# Substitutions at an antibody interface with DjlA

The target is the DnaJ-like protein DjlA from Gammaproteobacteria, possibly a single domain of it: MKRSPVSSGDDYKSAMTLLGIKPDTDPLSIKRAYRRLLSRHHPDKVAGSGANPQQVRVATDKTSQLHNAYRVIKARRGFN

The starting binder is an antibody Fv: VH: EVQLQQSGAELVRPGALVKLSCKASGFTFILFSMHWVKQRPEQGLELIGWILPGNGLIIYDPKFQDKASITADTSSNTAYLQLSSLTSEDTAVYYCAREFLYGLDYWGQGTTLTVSS VL: DIKMTQSPSSMSASLGESVTITCKASRDIDFGVSWYQQKPWKSPKTLIYYSDQLEDGVPSRFSGSGSGQDYSLTISSLESDDTATYYCLQSDSSPATFGSGTKLELK

Co-folded model of the target and the binder:
Amino acid sequence: MKRSPVSSGDDYKSAMTLLGIKPDTDPLSIKRAYRRLLSRHHPDKVAGSGANPQQVRVATDKTSQLHNAYRVIKARRGFN
Amino acid sequence: EVQLQQSGAELVRPGALVKLSCKASGFTFILFSMHWVKQRPEQGLELIGWILPGNGLIIYDPKFQDKASITADTSSNTAYLQLSSLTSEDTAVYYCAREFLYGLDYWGQGTTLTVSS
Amino acid sequence: DIKMTQSPSSMSASLGESVTITCKASRDIDFGVSWYQQKPWKSPKTLIYYSDQLEDGVPSRFSGSGSGQDYSLTISSLESDDTATYYCLQSDSSPATFGSGTKLELK
């Protein structure tokens, strides 16, 4: 049997902090917060403002961190 | 530059076990999920599963849950796909691919596995 | 599981024409689909992610659109290099699923 390694409370707390949400935030509000953060940090936004390749890489990494946090929240709370 | 370098072709007998590798470079390995994709001869693409190396989260397609084992080694930036109890149905090309924002933006070159008696 | 119904399974078209390939999800997808081009004996090449965002180096004659359950890839001004099999993918919901593919041949 393979189980998800997201049993750690630290991963869940870290994901909530990264997305700026609370334990009682409803799924629709979580999704909206995530969409807003993705839009703000998308590497296309920083590339268009004259960012150097390292700054684009930092934005790419940040965007992936947000995506990963959203996955943790979806798994823990049981919504899609 | 992002690169995914896969291990070489394998020719194995039925019932055997094989472990395929995918070495990543050019990006922060622990931050991107790595997907494994199967393609049988003249057939479409099937997702086997993925791993997020940073926290070890692994998700399998239920079809592969008893066939495949996905792991990663963060010290070598390498993802692995282990396939067990091999049959002719496992003969395929296997790809690794990095996910970014709901898409697989970089692909390995593929590893051909042939299961033959 | 979200099933992706891709159509047509194959098609023929002439140089310079515009073609559209569709994928329908069995339920709504929040963050869209991605599209891939694959030529014989080669790895898939990413064309579109996030439904309508072109990957670097992909010609602008490729475009993606859609929302909810209905997604499409449009190739305008077909060139001989466009002969390939095309796939959609949703990875919004686990497990991620591909469409069955569309084989495009030029007449």

Numbering runs sequentially along each chain shown, without an antibody scheme. All structures and binding effects here are computed and would need confirming by experiment.

The site is largely helical. Along the target stretch from Thr60 to Lys74, the heavy-chain loops meet acidic Asp61, polar His67 and Asn68, and basic Arg71. Light-chain CDR-L1 lies against target Lys31, Tyr34 and Arg35, while CDR-L3 reaches target Lys74 and Asn80. The starting design is the current lead as the trials begin.

## Trial 1: heavy-chain L52K

The L52K variant is predicted to bind far less tightly than the current lead. Heavy-chain Leu52, in CDR-H2, rests against target Asn68, and with lysine the complex cannot be modelled reliably. A plausible cause is the cost of burying a charge beside a neutral amide. Leucine stays.

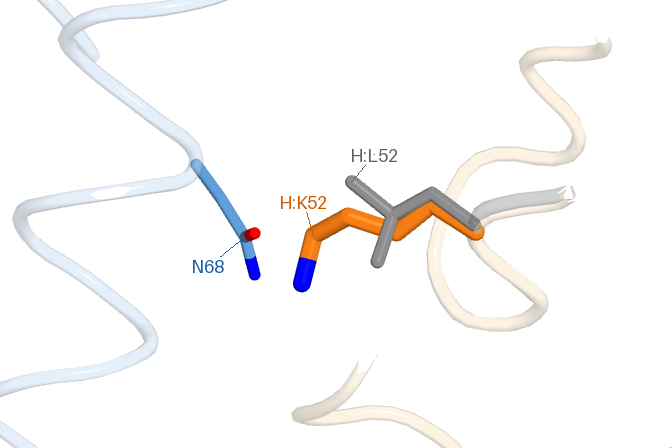
Heavy-chain L52K overlaid on the earlier pose beside target Asn68, with the old side chain gray, the new one orange and the target blue. In every panel, a dashed line is a polar contact in that particular model; only those that persist from model to model count as bonds in the text.

## Trial 2: heavy-chain Y102L

With Y102L, modelled binding is much looser. Heavy-chain Tyr102, in CDR-H3, lies against target Tyr34 and His67 and hydrogen-bonds to Tyr34. Leucine keeps only the His67 contact, so losing the link to Tyr34 probably contributes. New contacts elsewhere, including a hydrogen bond from heavy-chain Glu99 to target His67, do not compensate, and tyrosine stays.

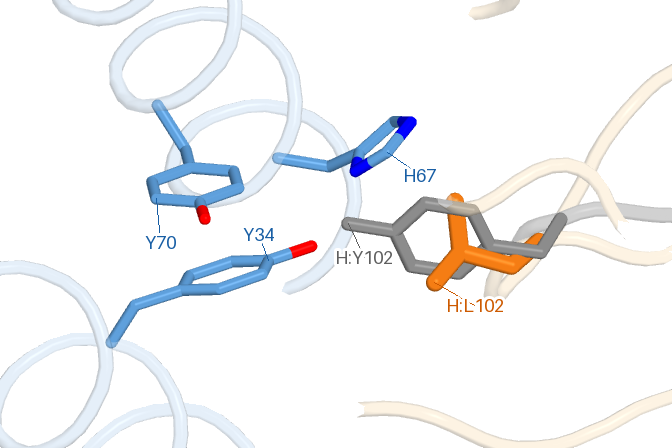
Heavy-chain Y102L with target Tyr34, His67 and Tyr70.

## Trial 3: light-chain F31I

The F31I variant is expected to show far weaker binding than the current lead. Light-chain Phe31, in CDR-L1, sits against target Tyr34 and Arg35, whereas the variant gives no trustworthy complex. A flat ring likely suits those aromatic and guanidinium groups better than branched isoleucine does. The substitution is dropped.

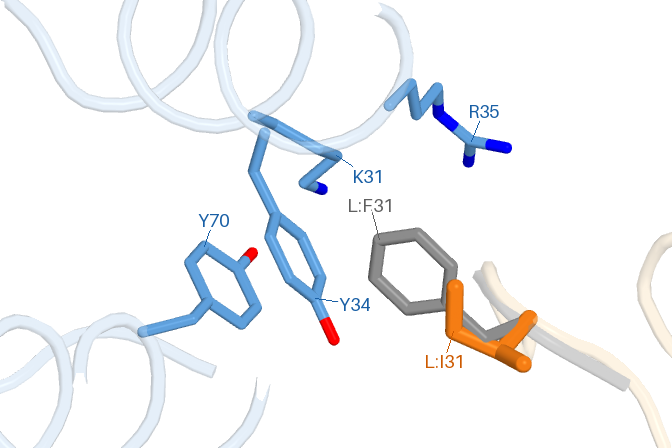
Light-chain F31I overlaid on the earlier pose, with target Lys31, Tyr34, Arg35 and Tyr70.

## Trial 4: heavy-chain W50E

Predicted affinity for W50E is severely compromised. Heavy-chain Trp50, in CDR-H2, lies against target Arg71, a pairing that can provide cation–π attraction. Glutamate could in principle pair with arginine, but no dependable binding arrangement emerges. The broad indole seems more useful here than an opposite charge, and it is retained.

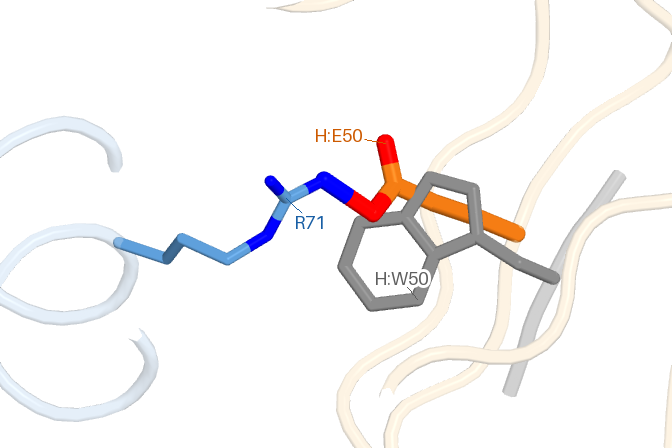
Heavy-chain W50E with target Arg71.

## Trial 5: heavy-chain E99K

The calculation places E99K far below the current lead. Heavy-chain Glu99, in CDR-H3, forms a salt bridge with target Arg71. The variant's placement is uncertain, but reversing the charge would presumably turn that attraction into repulsion. Glutamate stays.

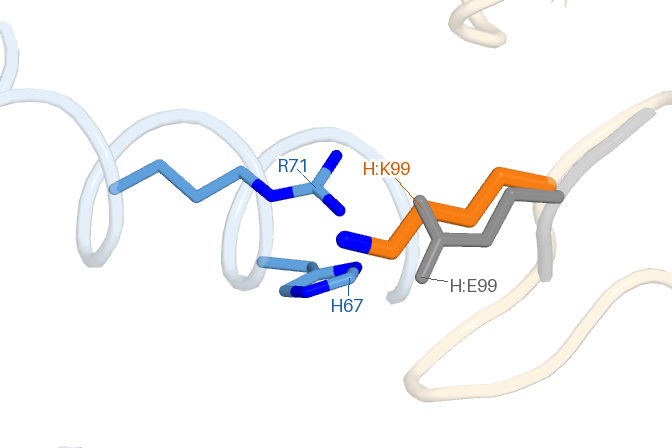
Heavy-chain E99K overlaid on the earlier pose, with target His67 and Arg71.

## Trial 6: heavy-chain L31H

The L31H variant is predicted to form a tighter complex and becomes the current lead. Heavy-chain Leu31, in CDR-H1, touches target Asp61 and Gln65 and has a backbone hydrogen bond to Asn68. Histidine keeps all this, adding a hydrogen bond to target Asp61 and a backbone one to Ser64.

A ring that can donate a hydrogen bond seems a better match for this polar patch. Contacts gained elsewhere may also help: heavy-chain Phe32, Asn55 and Leu57 now meet target Asp61, Asp11 and Val72, respectively.

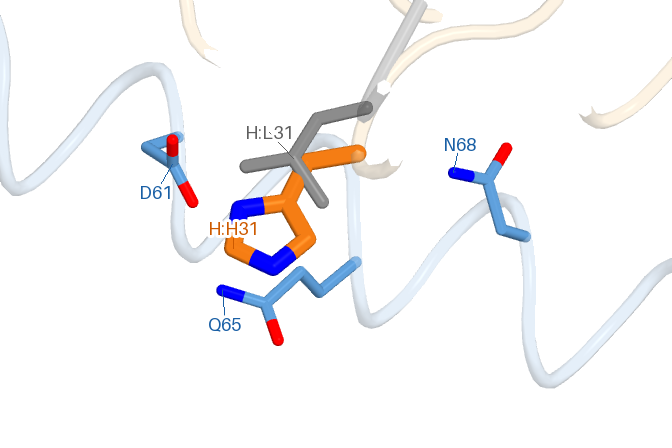
Heavy-chain L31H with target Asp61, Gln65 and Asn68.

## Trial 7: heavy-chain I59Q

With I59Q, the Fv is modelled to bind much like the current lead. Heavy-chain Ile59, in CDR-H2, has no consistent target contact at this stage, and glutamine only grazes target Met1, Lys2 and Arg3. Such glancing contact with a chain end probably offers little. Isoleucine stays.

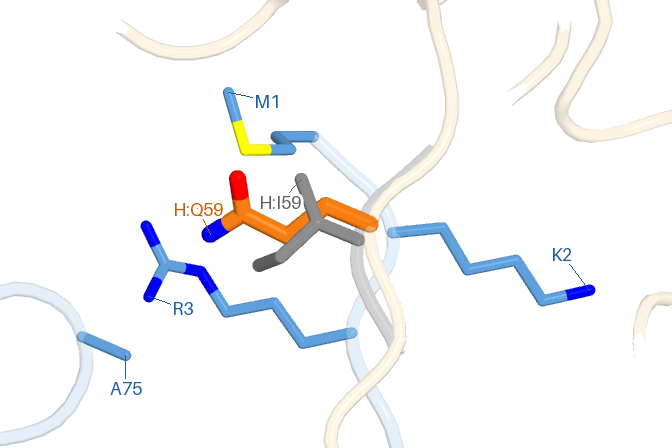
Heavy-chain I59Q with target Met1, Lys2, Arg3 and Ala75.

## Trial 8: light-chain S94D

The S94D variant is expected to bind more strongly than the current lead. Light-chain Ser94, in CDR-L3, has a backbone hydrogen bond to target Asn80; aspartate preserves it and also settles against target Met1. A negative charge may suit the target's basic N-terminal segment, although no salt bridge appears. The current lead now carries heavy-chain L31H and light-chain S94D.

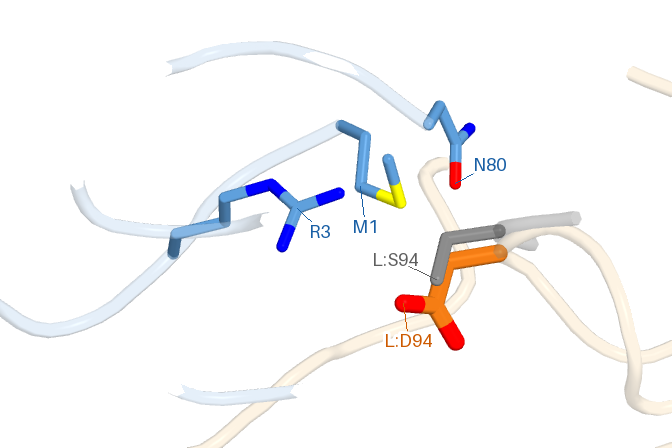
Light-chain S94D with target Met1, Arg3 and Asn80.

## Trial 9: heavy-chain Y102K

Computed affinity for Y102K falls sharply. Lysine keeps the contact that heavy-chain Tyr102 makes with target His67, but loses both the packing and the hydrogen bond with Tyr34. It also brings a positive charge near target Lys74, which likely adds repulsion. The current lead is unchanged.

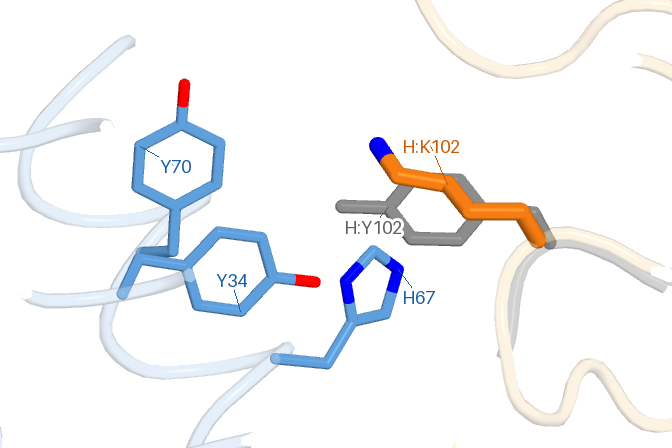
Heavy-chain Y102K with target Tyr34, His67 and Tyr70.

## Trial 10: heavy-chain Y102H

The prediction puts Y102H about level with the current lead. Histidine gives up the packing against target Tyr34 but still hydrogen-bonds to it and lies against His67. A smaller ring with a hydrogen-bonding group thus appears adequate, though salt bridges also shift elsewhere. With no clear gain, heavy-chain Tyr102 remains.

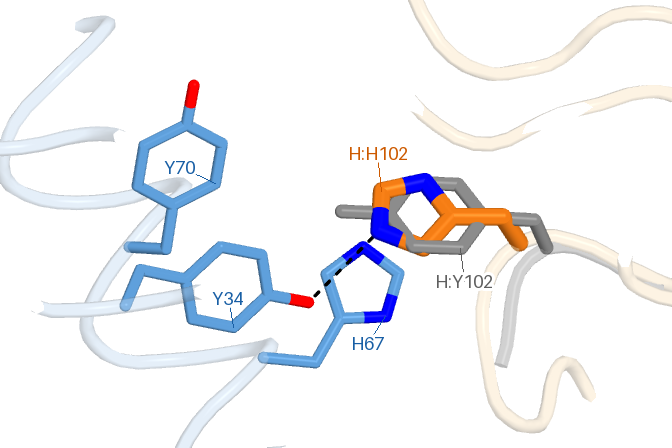
Heavy-chain Y102H with target Tyr34, His67 and Tyr70.

## Trial 11: light-chain P95V

The P95V variant is predicted to bind less tightly than the current lead. Light-chain Pro95 only brushes target Met1, and valine makes fuller contact. However, light-chain Ser93 and Asp94 both lose their hydrogen bonds to target Asn80. Proline probably holds CDR-L3 in the shape those bonds need, and it stays.

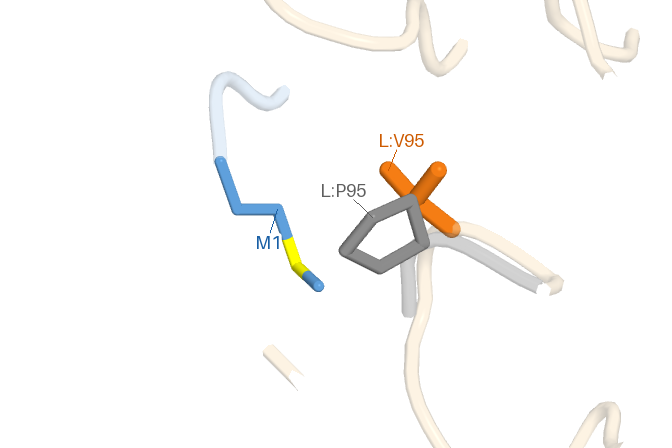
Light-chain P95V with target Met1.

## Trial 12: heavy-chain L57G

With L57G, modelled binding is looser. Heavy-chain Leu57 rests against target Arg71 and Ala75 in the current lead, while glycine makes no lasting contact. Lost nonpolar packing is the likely cause, perhaps along with a more flexible CDR-H2. Leucine is kept.

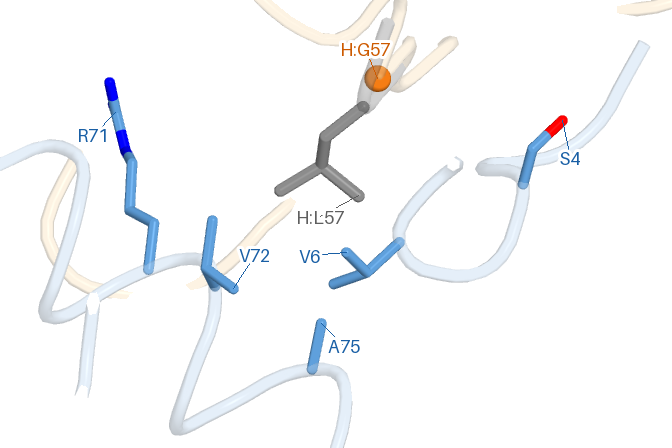
Heavy-chain L57G with target Ser4, Val6, Arg71, Val72 and Ala75.

## Trial 13: heavy-chain Y102N

The Y102N variant is expected to show weaker binding and is set aside. Unlike heavy-chain Tyr102, asparagine misses target Tyr34 and scarcely reaches His67. This fits a preference for a polar ring spanning both. The contacts do not explain why the penalty is milder than with leucine.

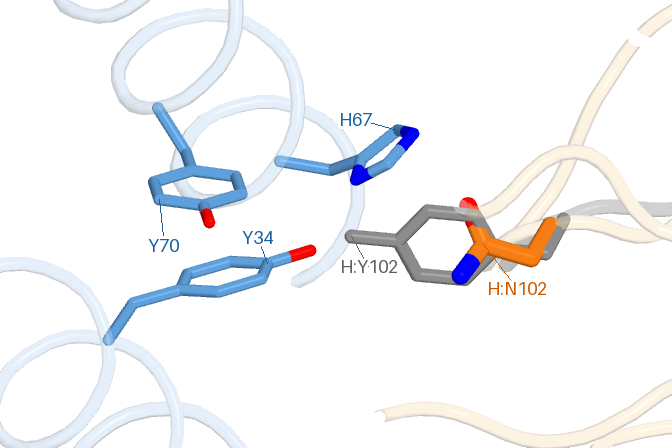
Heavy-chain Y102N with target Tyr34, His67 and Tyr70.

## Trial 14: heavy-chain N55L

Predicted affinity for N55L is essentially unaltered. Heavy-chain Asn55, in CDR-H2, touches target Asp11 and has a backbone hydrogen bond to Ser7. Leucine keeps only the Asp11 contact, suggesting that the bond contributes little. Asparagine stays.

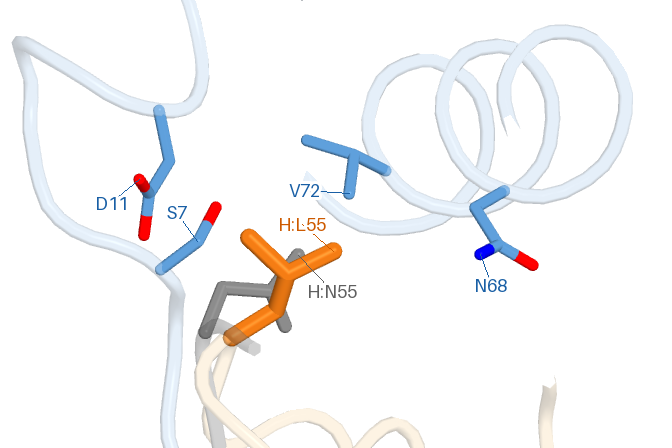
Heavy-chain N55L with target Ser7, Asp11, Asn68 and Val72.

## Trial 15: heavy-chain N55R

The calculation places N55R roughly level with the current lead, which is kept. Arginine loses the bond to target Ser7 and merely skims Asp11, Ala69 and Val72, forming no salt bridge. With amide, aliphatic and basic side chains faring alike, this position looks permissive.

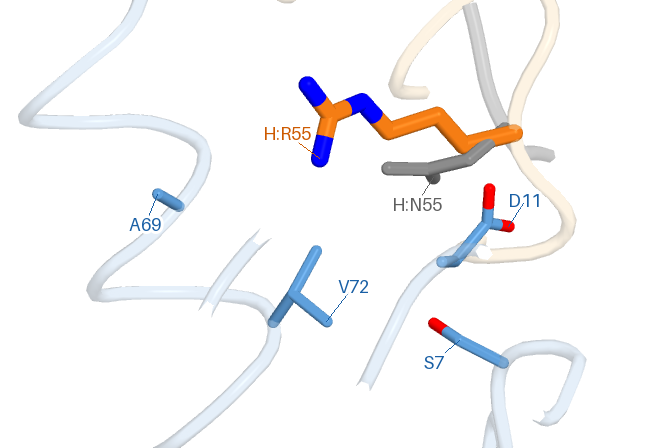
Heavy-chain N55R with target Ser7, Asp11, Ala69 and Val72.

## Heavy-chain L31H with light-chain S94D

The best design overall carries these two substitutions and is predicted to bind far better than the start: VH: EVQLQQSGAELVRPGALVKLSCKASGFTFIHFSMHWVKQRPEQGLELIGWILPGNGLIIYDPKFQDKASITADTSSNTAYLQLSSLTSEDTAVYYCAREFLYGLDYWGQGTTLTVSS VL: DIKMTQSPSSMSASLGESVTITCKASRDIDFGVSWYQQKPWKSPKTLIYYSDQLEDGVPSRFSGSGSGQDYSLTISSLESDDTATYYCLQSDSDPATFGSGTKLELK

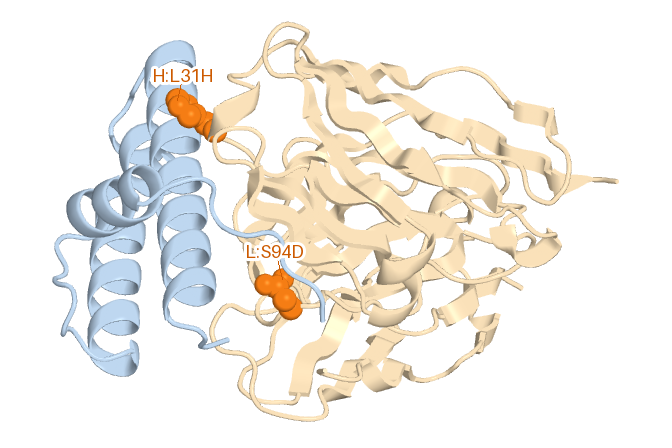
The whole final complex, with the target pale blue, the binder pale orange, and heavy-chain His31 and light-chain Asp94 as orange spheres.

For this target, the predictions favor enclosing Arg71 with an acid at heavy-chain 99, a broad aromatic at heavy-chain 50 and nonpolar bulk at heavy-chain 57, with heavy-chain Leu52 against nearby target Asn68. Around target Tyr34 they favor an aromatic at light-chain 31 and a hydrogen-bonding ring, tyrosine or histidine, at heavy-chain 102. The modelled gains come from histidine at heavy-chain 31, facing target Asp61, and aspartate at light-chain 94, beside the target's N-terminus.

Heavy-chain 55 and 59 tolerate the substitutions tried, without predicted benefit. The predictions disfavor lysine at heavy-chain 52, 99 or 102, removing the rings that meet target Tyr34 and Arg71, and trading light-chain Pro95 for extra packing at the expense of its neighbours' hydrogen bonds.